Client: The target is a murein L,D-transpeptidase catalytic domain family protein from Chlorobiaceae: MKKGIVALLMLFMVLPVTGRSTTMDNTSQNRWISSMMRAIERNNDINPQALRLALQGYWNLYSEGQLRRKDVLTVIDFSKPSDTKRLFIIDVSQGKILQSSLVAHGRNSGGVYATNFSNRPGSYQSSLGFYLTSNTYDGKHGYSLVLKGIDRGINDNAEQRNIVLHGADYVSEQFIRCNGRLGRSLGCPAVPMEERFEVIDKIKDGSCLFIYHDGRDYASRSAVLNPEMASRIAQSDNPA

The starting minibinder is: MKISILDKPPEEFTAEEAQEVLELAKKYGIGPLEGVSAEAVERAYANLRQGRELSEEELKILGAVDELLDRAEREYEAEQ

A model of the two together, with the target as the first chain:
Amino acid sequence: MKKGIVALLMLFMVLPVTGRSTTMDNTSQNRWISSMMRAIERNNDINPQALRLALQGYWNLYSEGQLRRKDVLTVIDFSKPSDTKRLFIIDVSQGKILQSSLVAHGRNSGGVYATNFSNRPGSYQSSLGFYLTSNTYDGKHGYSLVLKGIDRGINDNAEQRNIVLHGADYVSEQFIRCNGRLGRSLGCPAVPMEERFEVIDKIKDGSCLFIYHDGRDYASRSAVLNPEMASRIAQSDNPA
Amino acid sequence: MKISILDKPPEEFTAEEAQEVLELAKKYGIGPLEGVSAEAVERAYANLRQGRELSEEELKILGAVDELLDRAEREYEAEQ
């Protein structure tokens, strides 16, 4: 049973051709997503809706040849309170969670719960949507991972805003015990300082990262989740 | 009224801004900052900036300043 499931997932992940449209391949996508969700949800507390959207976006990005790293998928669930582990690193080939961590949201996104999000520079708010991880560097926050926002109009100002994943001492169980909630950033996703190398090194250099909130407006607006919308937007910008 | 502490990261507060924080804490009744000196606020953020391990007292200062900034933001917006 387990070997058959793993073999099916491995074979399935090998079949897609980079750059080919998969809009007519919804049956294969749905099968793969269902298999991944069953494998992951069995022993974990990840939100099924966050996971489903992350897998849909991963599938689309993989099929379009946009992922240099195909082995991991990161999900940040900002519908969860900040004092819970709400960052999840998923091994895509094995269908299991490698690590979960605390993660801070931006100060102006909310207190215990993030409820407000923005792509606007200077907002001090987190953004939602899909990112590609990029290079690392040692900056003002120490070891930092560059995030490239790829959800047009939703998070695509990330580079302009200097949005990176980094460690911070205000992200800890001790901070929560002292203050009743996690500390907050100015928009960057911040993880525990002691975990920063482990988290960043697992996901750097071109993997998919998804930041989720349970509002329905995001899913309908995302060109990553709706490839036909991306085609319609391009036609609108270039009317024939 | 301009409130400079809303325009920058707390890690960049000057001594004058740390004193501003404490005066607003009195105005808003932020209990964990009562009796805390401007030097203690500055030290907590300097240690944070340097990646040093923070004491329980320093973590409480960070949380209290975070709450104060929320309150100051709401008061500033209400005045617009």

Where do they meet?

Consultant: The site spans the target's helical residues R107, N108, Q174, F175, C178, N179 and M193 and its loop residues Y124, K140, D169, Y170, R181, R184 and L186. The binder's third helix lays L59 against Q174, F175 and C178, while its acidic D66 and D70 pair with target R181 and R184. Every structure and binding outcome here is a computer prediction, with nothing measured.

Client: What do L62V and G63E do in the binder's third helix?

Consultant: They are predicted to impair binding severely. Both original residues graze target F175, and the variant has no reliable placement. Glutamate may crowd a space that suits glycine, though valine could also contribute.

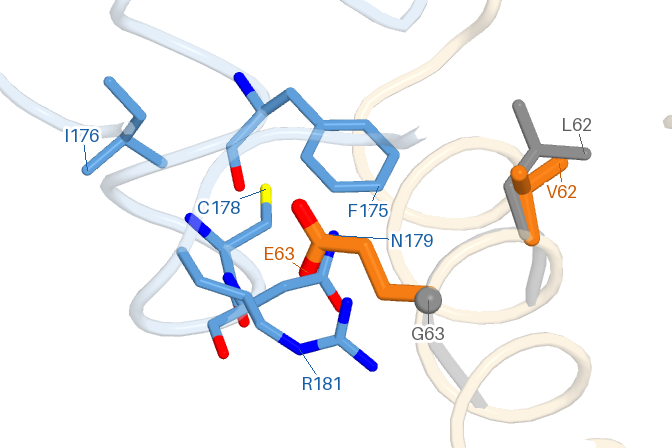
Binder L62V and G63E overlaid on the earlier pose near target F175 and N179, with old side chains gray, new ones orange and target residues blue. Only one of the repeated predictions is pictured each time, with dashes for its possible hydrogen bonds; the text counts only contacts that most of the models share.

Client: And E56R, K60E and D70E, along the same helix?

Consultant: That variant comes out behind in the prediction. Positions 56 and 60 still meet target C178, but E70 pairs only with R184, losing R181. The shorter aspartate may fit these arginines better, although the charge reversals could matter too.

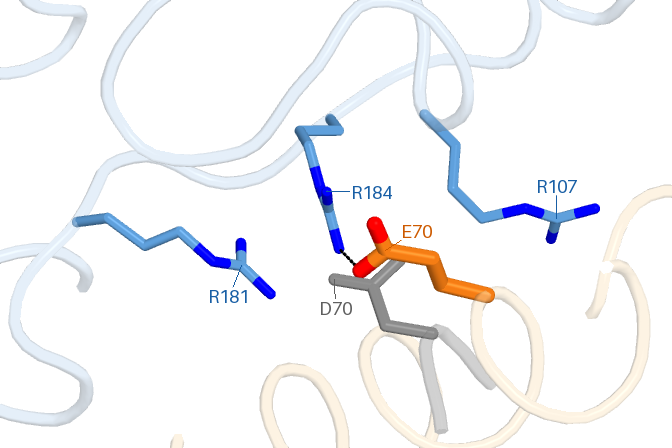
Binder D70E with target R107, R181 and R184.

Client: What about D7I in the early loop, with L69F in the third helix?

Consultant: The pair is expected to hurt. I7 gains a backbone hydrogen bond to target Y124, which D7 only brushed, and F69 rests against target R107 as leucine did. These contacts don't explain the setback.

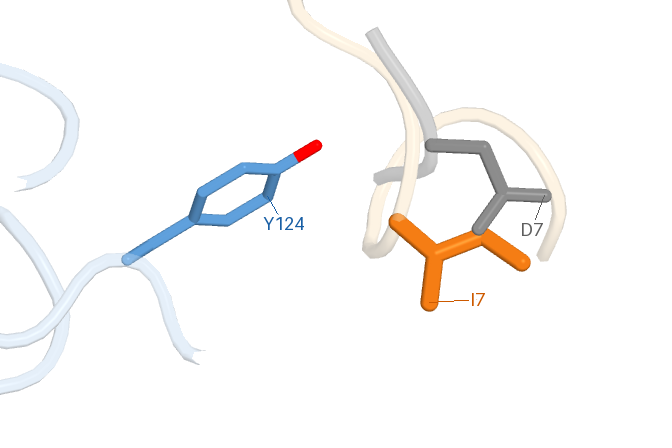
Binder D7I with target Y124.

Client: How do the loop mutations L6V and L54V fare with D70G?

Consultant: They fall far behind in the prediction, with no dependable docking. Originally, L6 skims target R107 and Y124, L54 leans on D169, and D70 pairs with R181 and R184. Glycine removes that charge and tends to loosen helices, a plausible but unisolated cause.

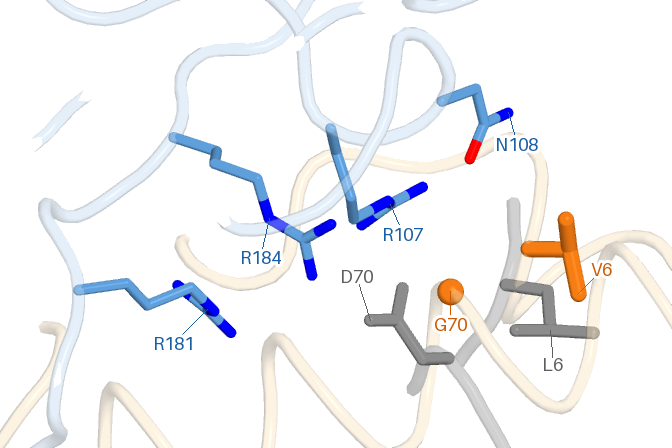
Binder D70G and L6V with target R107, R181 and R184.

Client: Suppose L59I is combined with K60E?

Consultant: The prediction is strongly deleterious, and the complex can't be placed with confidence. These neighbors normally share target C178, and L59 also makes a backbone hydrogen bond to N179. Isoleucine branches close to the backbone and may sit awkwardly, but the charge reversal could be responsible.

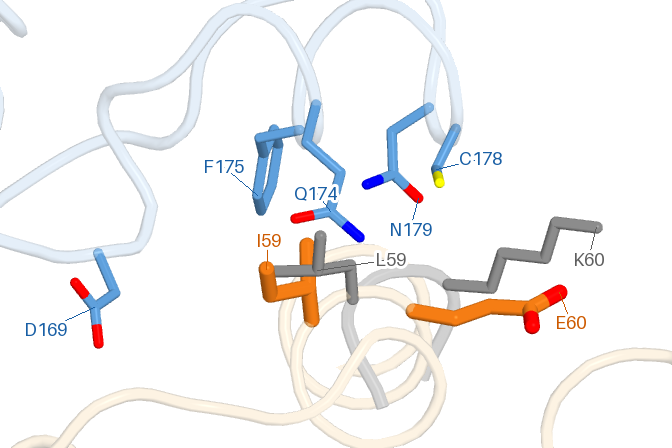
Binder L59I and K60E with target Q174, F175, C178 and N179.

Client: And L59F, with P9V in the early loop?

Consultant: Together they are expected to hurt badly. F59 keeps leucine's contacts, but V9 only skims target L186, where proline sat snugly. Binder L48 loses target Y170 and D70 loses R181, though binder E73 gains a salt bridge to R107. Either mutation might shift the fit.

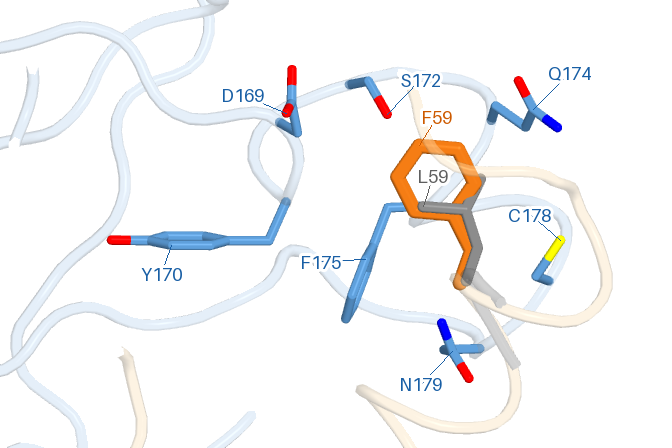
Binder L59F with target Q174, F175, C178 and N179.

Client: What happens with E53K, in the loop before the third helix, and K60R?

Consultant: This pair is predicted to improve binding and becomes the current lead. K53 lightly reaches target D169 and Q174, where glutamate had no stable contact, and R60 stays on C178. Binder L54 gains a backbone hydrogen bond to D169 and E56 meets Q174, while L48 leaves D169. A positive charge near acidic D169 may help, but neither mutation is isolated.

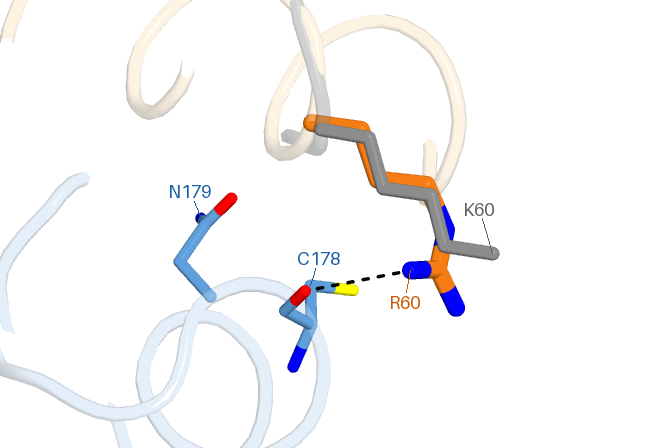
Binder K60R with target C178 and N179.

Client: From that lead, what about L48H in the second helix, plus R60H and G63F?

Consultant: Predicted binding is greatly impaired, and no trustworthy arrangement emerges. In the lead, L48 lies against target Y170, R60 against C178, and G63 near F175 and N179. Histidine makes position 48 more polar, and phenylalanine may overfill the space at 63.

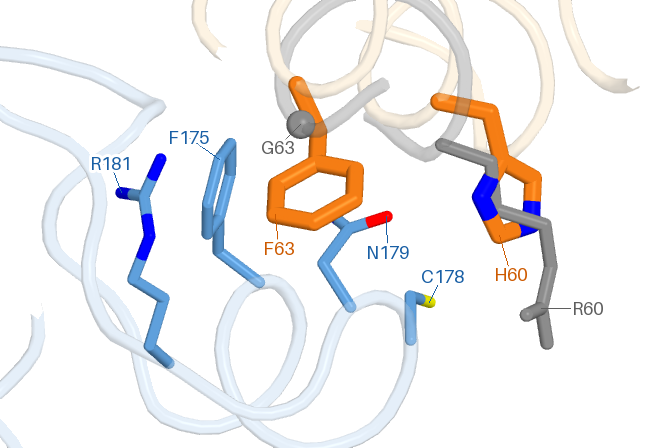
Binder G63F and R60H with target F175, C178 and N179.

Client: How about R60N with the loop mutations L6I and R52Y?

Consultant: The variant lands far behind the current lead in the prediction. The mutated positions keep their respective contacts with target C178, R107 and D169. Binder P9 gains Y124 while E56 loses Q174. Removing positive charges might matter, but the contacts hardly explain so large a drop.

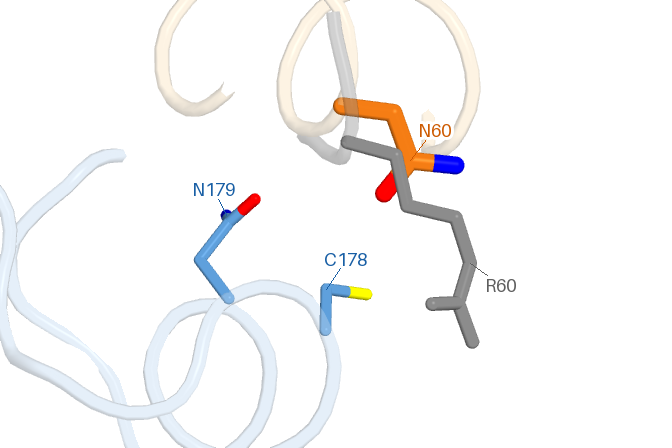
Binder R60N with target C178 and N179.

Client: And L62D, with L33I in a loop?

Consultant: These are predicted to be highly deleterious. Position 33 has no lasting target contact either way. D62 presses against target F175, which leucine only grazed, and binder D70 loses R181. Placing a charge against an aromatic face is probably costly.

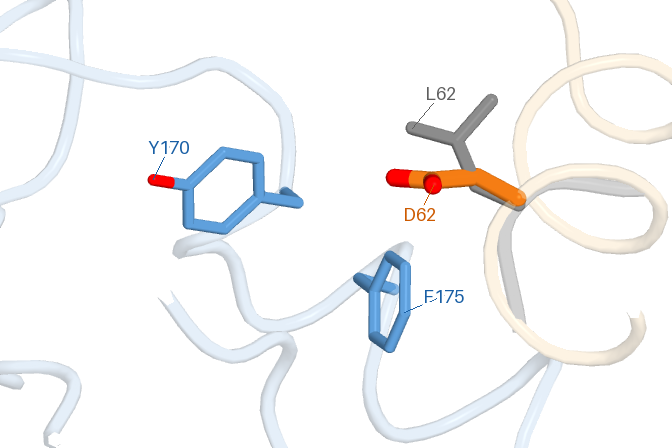
Binder L62D with target Y170 and F175.

Client: What if L59I comes with E56G?

Consultant: Expect it to hurt predicted binding substantially. G56 loses target C178 and only brushes Q174. I59 touches Q174, F175 and C178 but lacks the backbone hydrogen bond to N179, and binder L6 loses its own to R107. Both L59I variants fare poorly, casting suspicion on isoleucine, though it never appears alone.

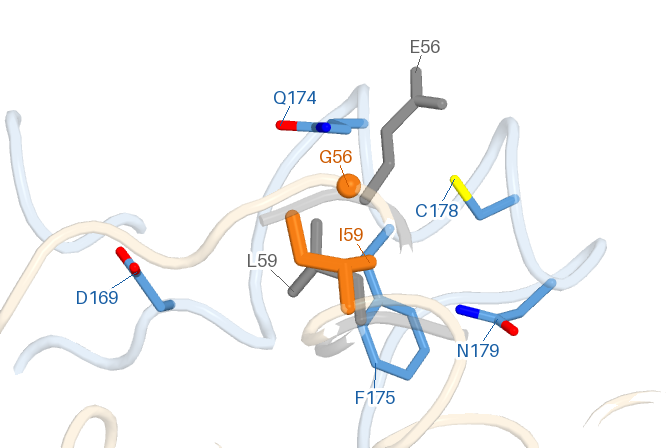
Binder L59I and E56G with target Q174, F175, C178 and N179.

Client: What about L48F, R60E and L68A?

Consultant: They come out far behind in the prediction, without a credible bound position. Binder L68 has no regular target contact, whereas L48 meets target Y170 and R60 meets C178. Extra bulk at 48, a reversed charge at 60 or weaker internal packing could each contribute.

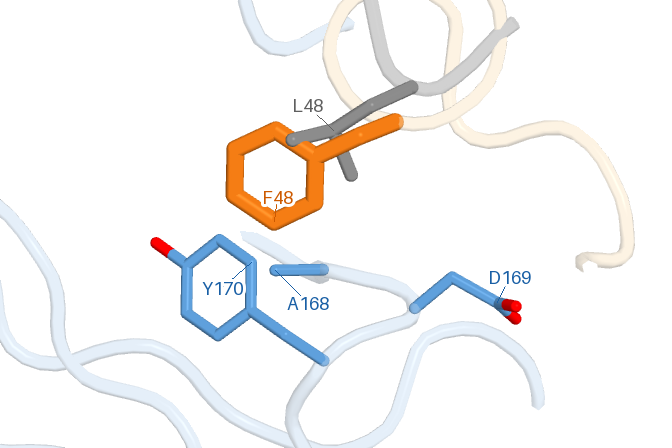
Binder L48F overlaid on the earlier pose, with target A168, D169 and Y170.

Client: And F13W in the early loop, with E73Q and R74A in the third helix?

Consultant: This set is predicted to be beneficial and is carried forward as the current lead. None of the original residues holds a steady target contact. Afterward, only Q73 brushes the target, at N108, and binder E56 loses Q174. The contacts leave the gain unexplained; it may arise within the binder's fold.

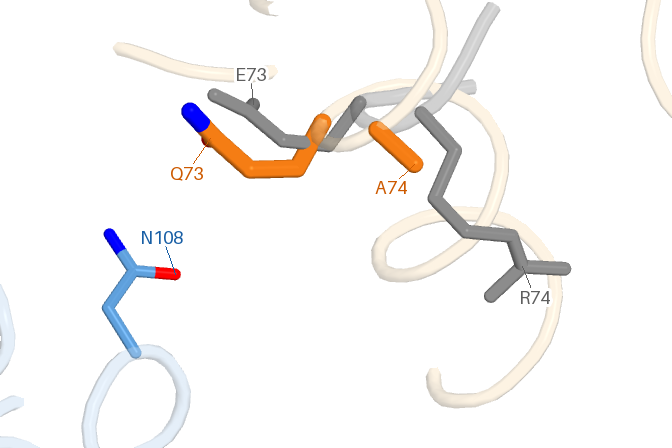
Binder E73Q and R74A with target N108.

Client: What does D66L do alongside the loop mutation P10D?

Consultant: The combination is predicted to impair binding. L66 rests against target R107, G183 and R184, giving up aspartate's salt bridges to R181 and R184 and its backbone hydrogen bond to R184. D10 makes faint new contact with R107 and L186. Nonpolar contact seems a poor substitute for charge pairing here.

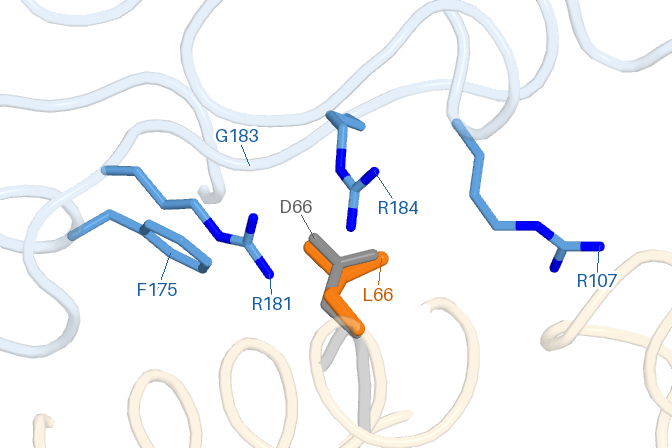
Binder D66L with target R107, R181, G183 and R184.

Client: How do E42L in the second helix, E57R and L62I fare?

Consultant: They are predicted to be about neutral, so the current lead stays. Positions 42 and 57 remain without persistent target contacts, while I62 settles more firmly against target F175. Isoleucine preserves leucine's size and nonpolar character, which may be why it is tolerated.

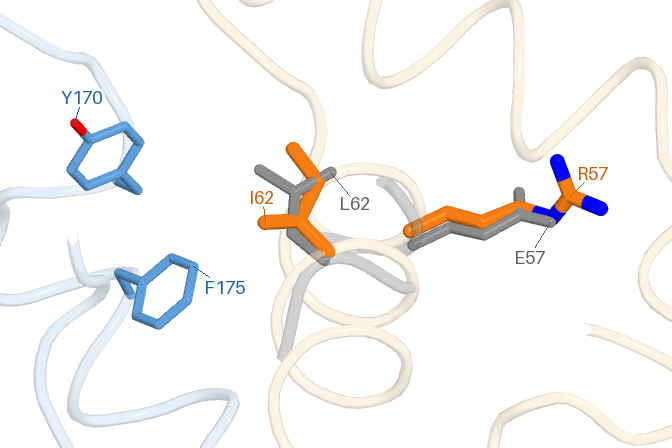
Binder L62I and E57R with target Y170 and F175.

Client: Which design is best overall?

Consultant: The one carrying F13W, E53K, K60R, E73Q and R74A. It comes out far ahead of the start in the prediction, with a confidently modelled interface: MKISILDKPPEEWTAEEAQEVLELAKKYGIGPLEGVSAEAVERAYANLRQGRKLSEEELRILGAVDELLDRAQAEYEAEQ

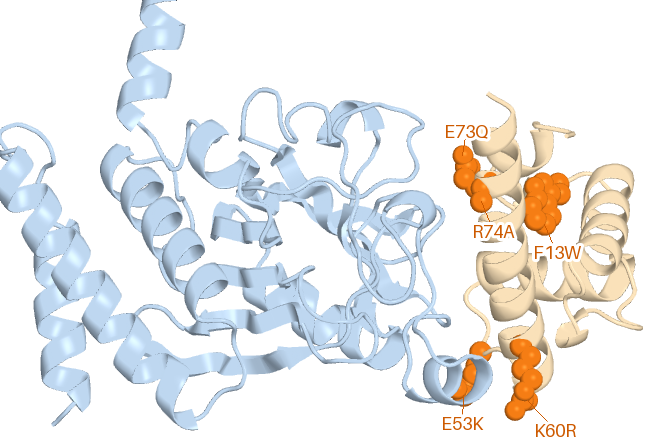
The final complex, with the target pale blue, the binder pale orange and side chains that differ from the start as orange spheres.

Client: So what does this target want from a binder?

Consultant: The predictions favor aspartates at binder positions 66 and 70, facing target R181 and R184, and leucine at 59 against Q174 and F175, with its backbone bond to N179. They favor keeping G63 small and position 62 nonpolar, as leucine or isoleucine, beside F175. Around that center, the best design has K53 hydrogen-bonded to target Q174, R60 against C178, and L48, L54 and L69 against Y170, D169 and R107 respectively. Its early loop offers backbone hydrogen bonds to R107 and Y124, with P9 on L186.

They disfavor variants that disrupt the arginine pairing, replace L59, enlarge G63, or put acid at 60 or 62. Because every mutation arrives with others, these preferences remain inferences.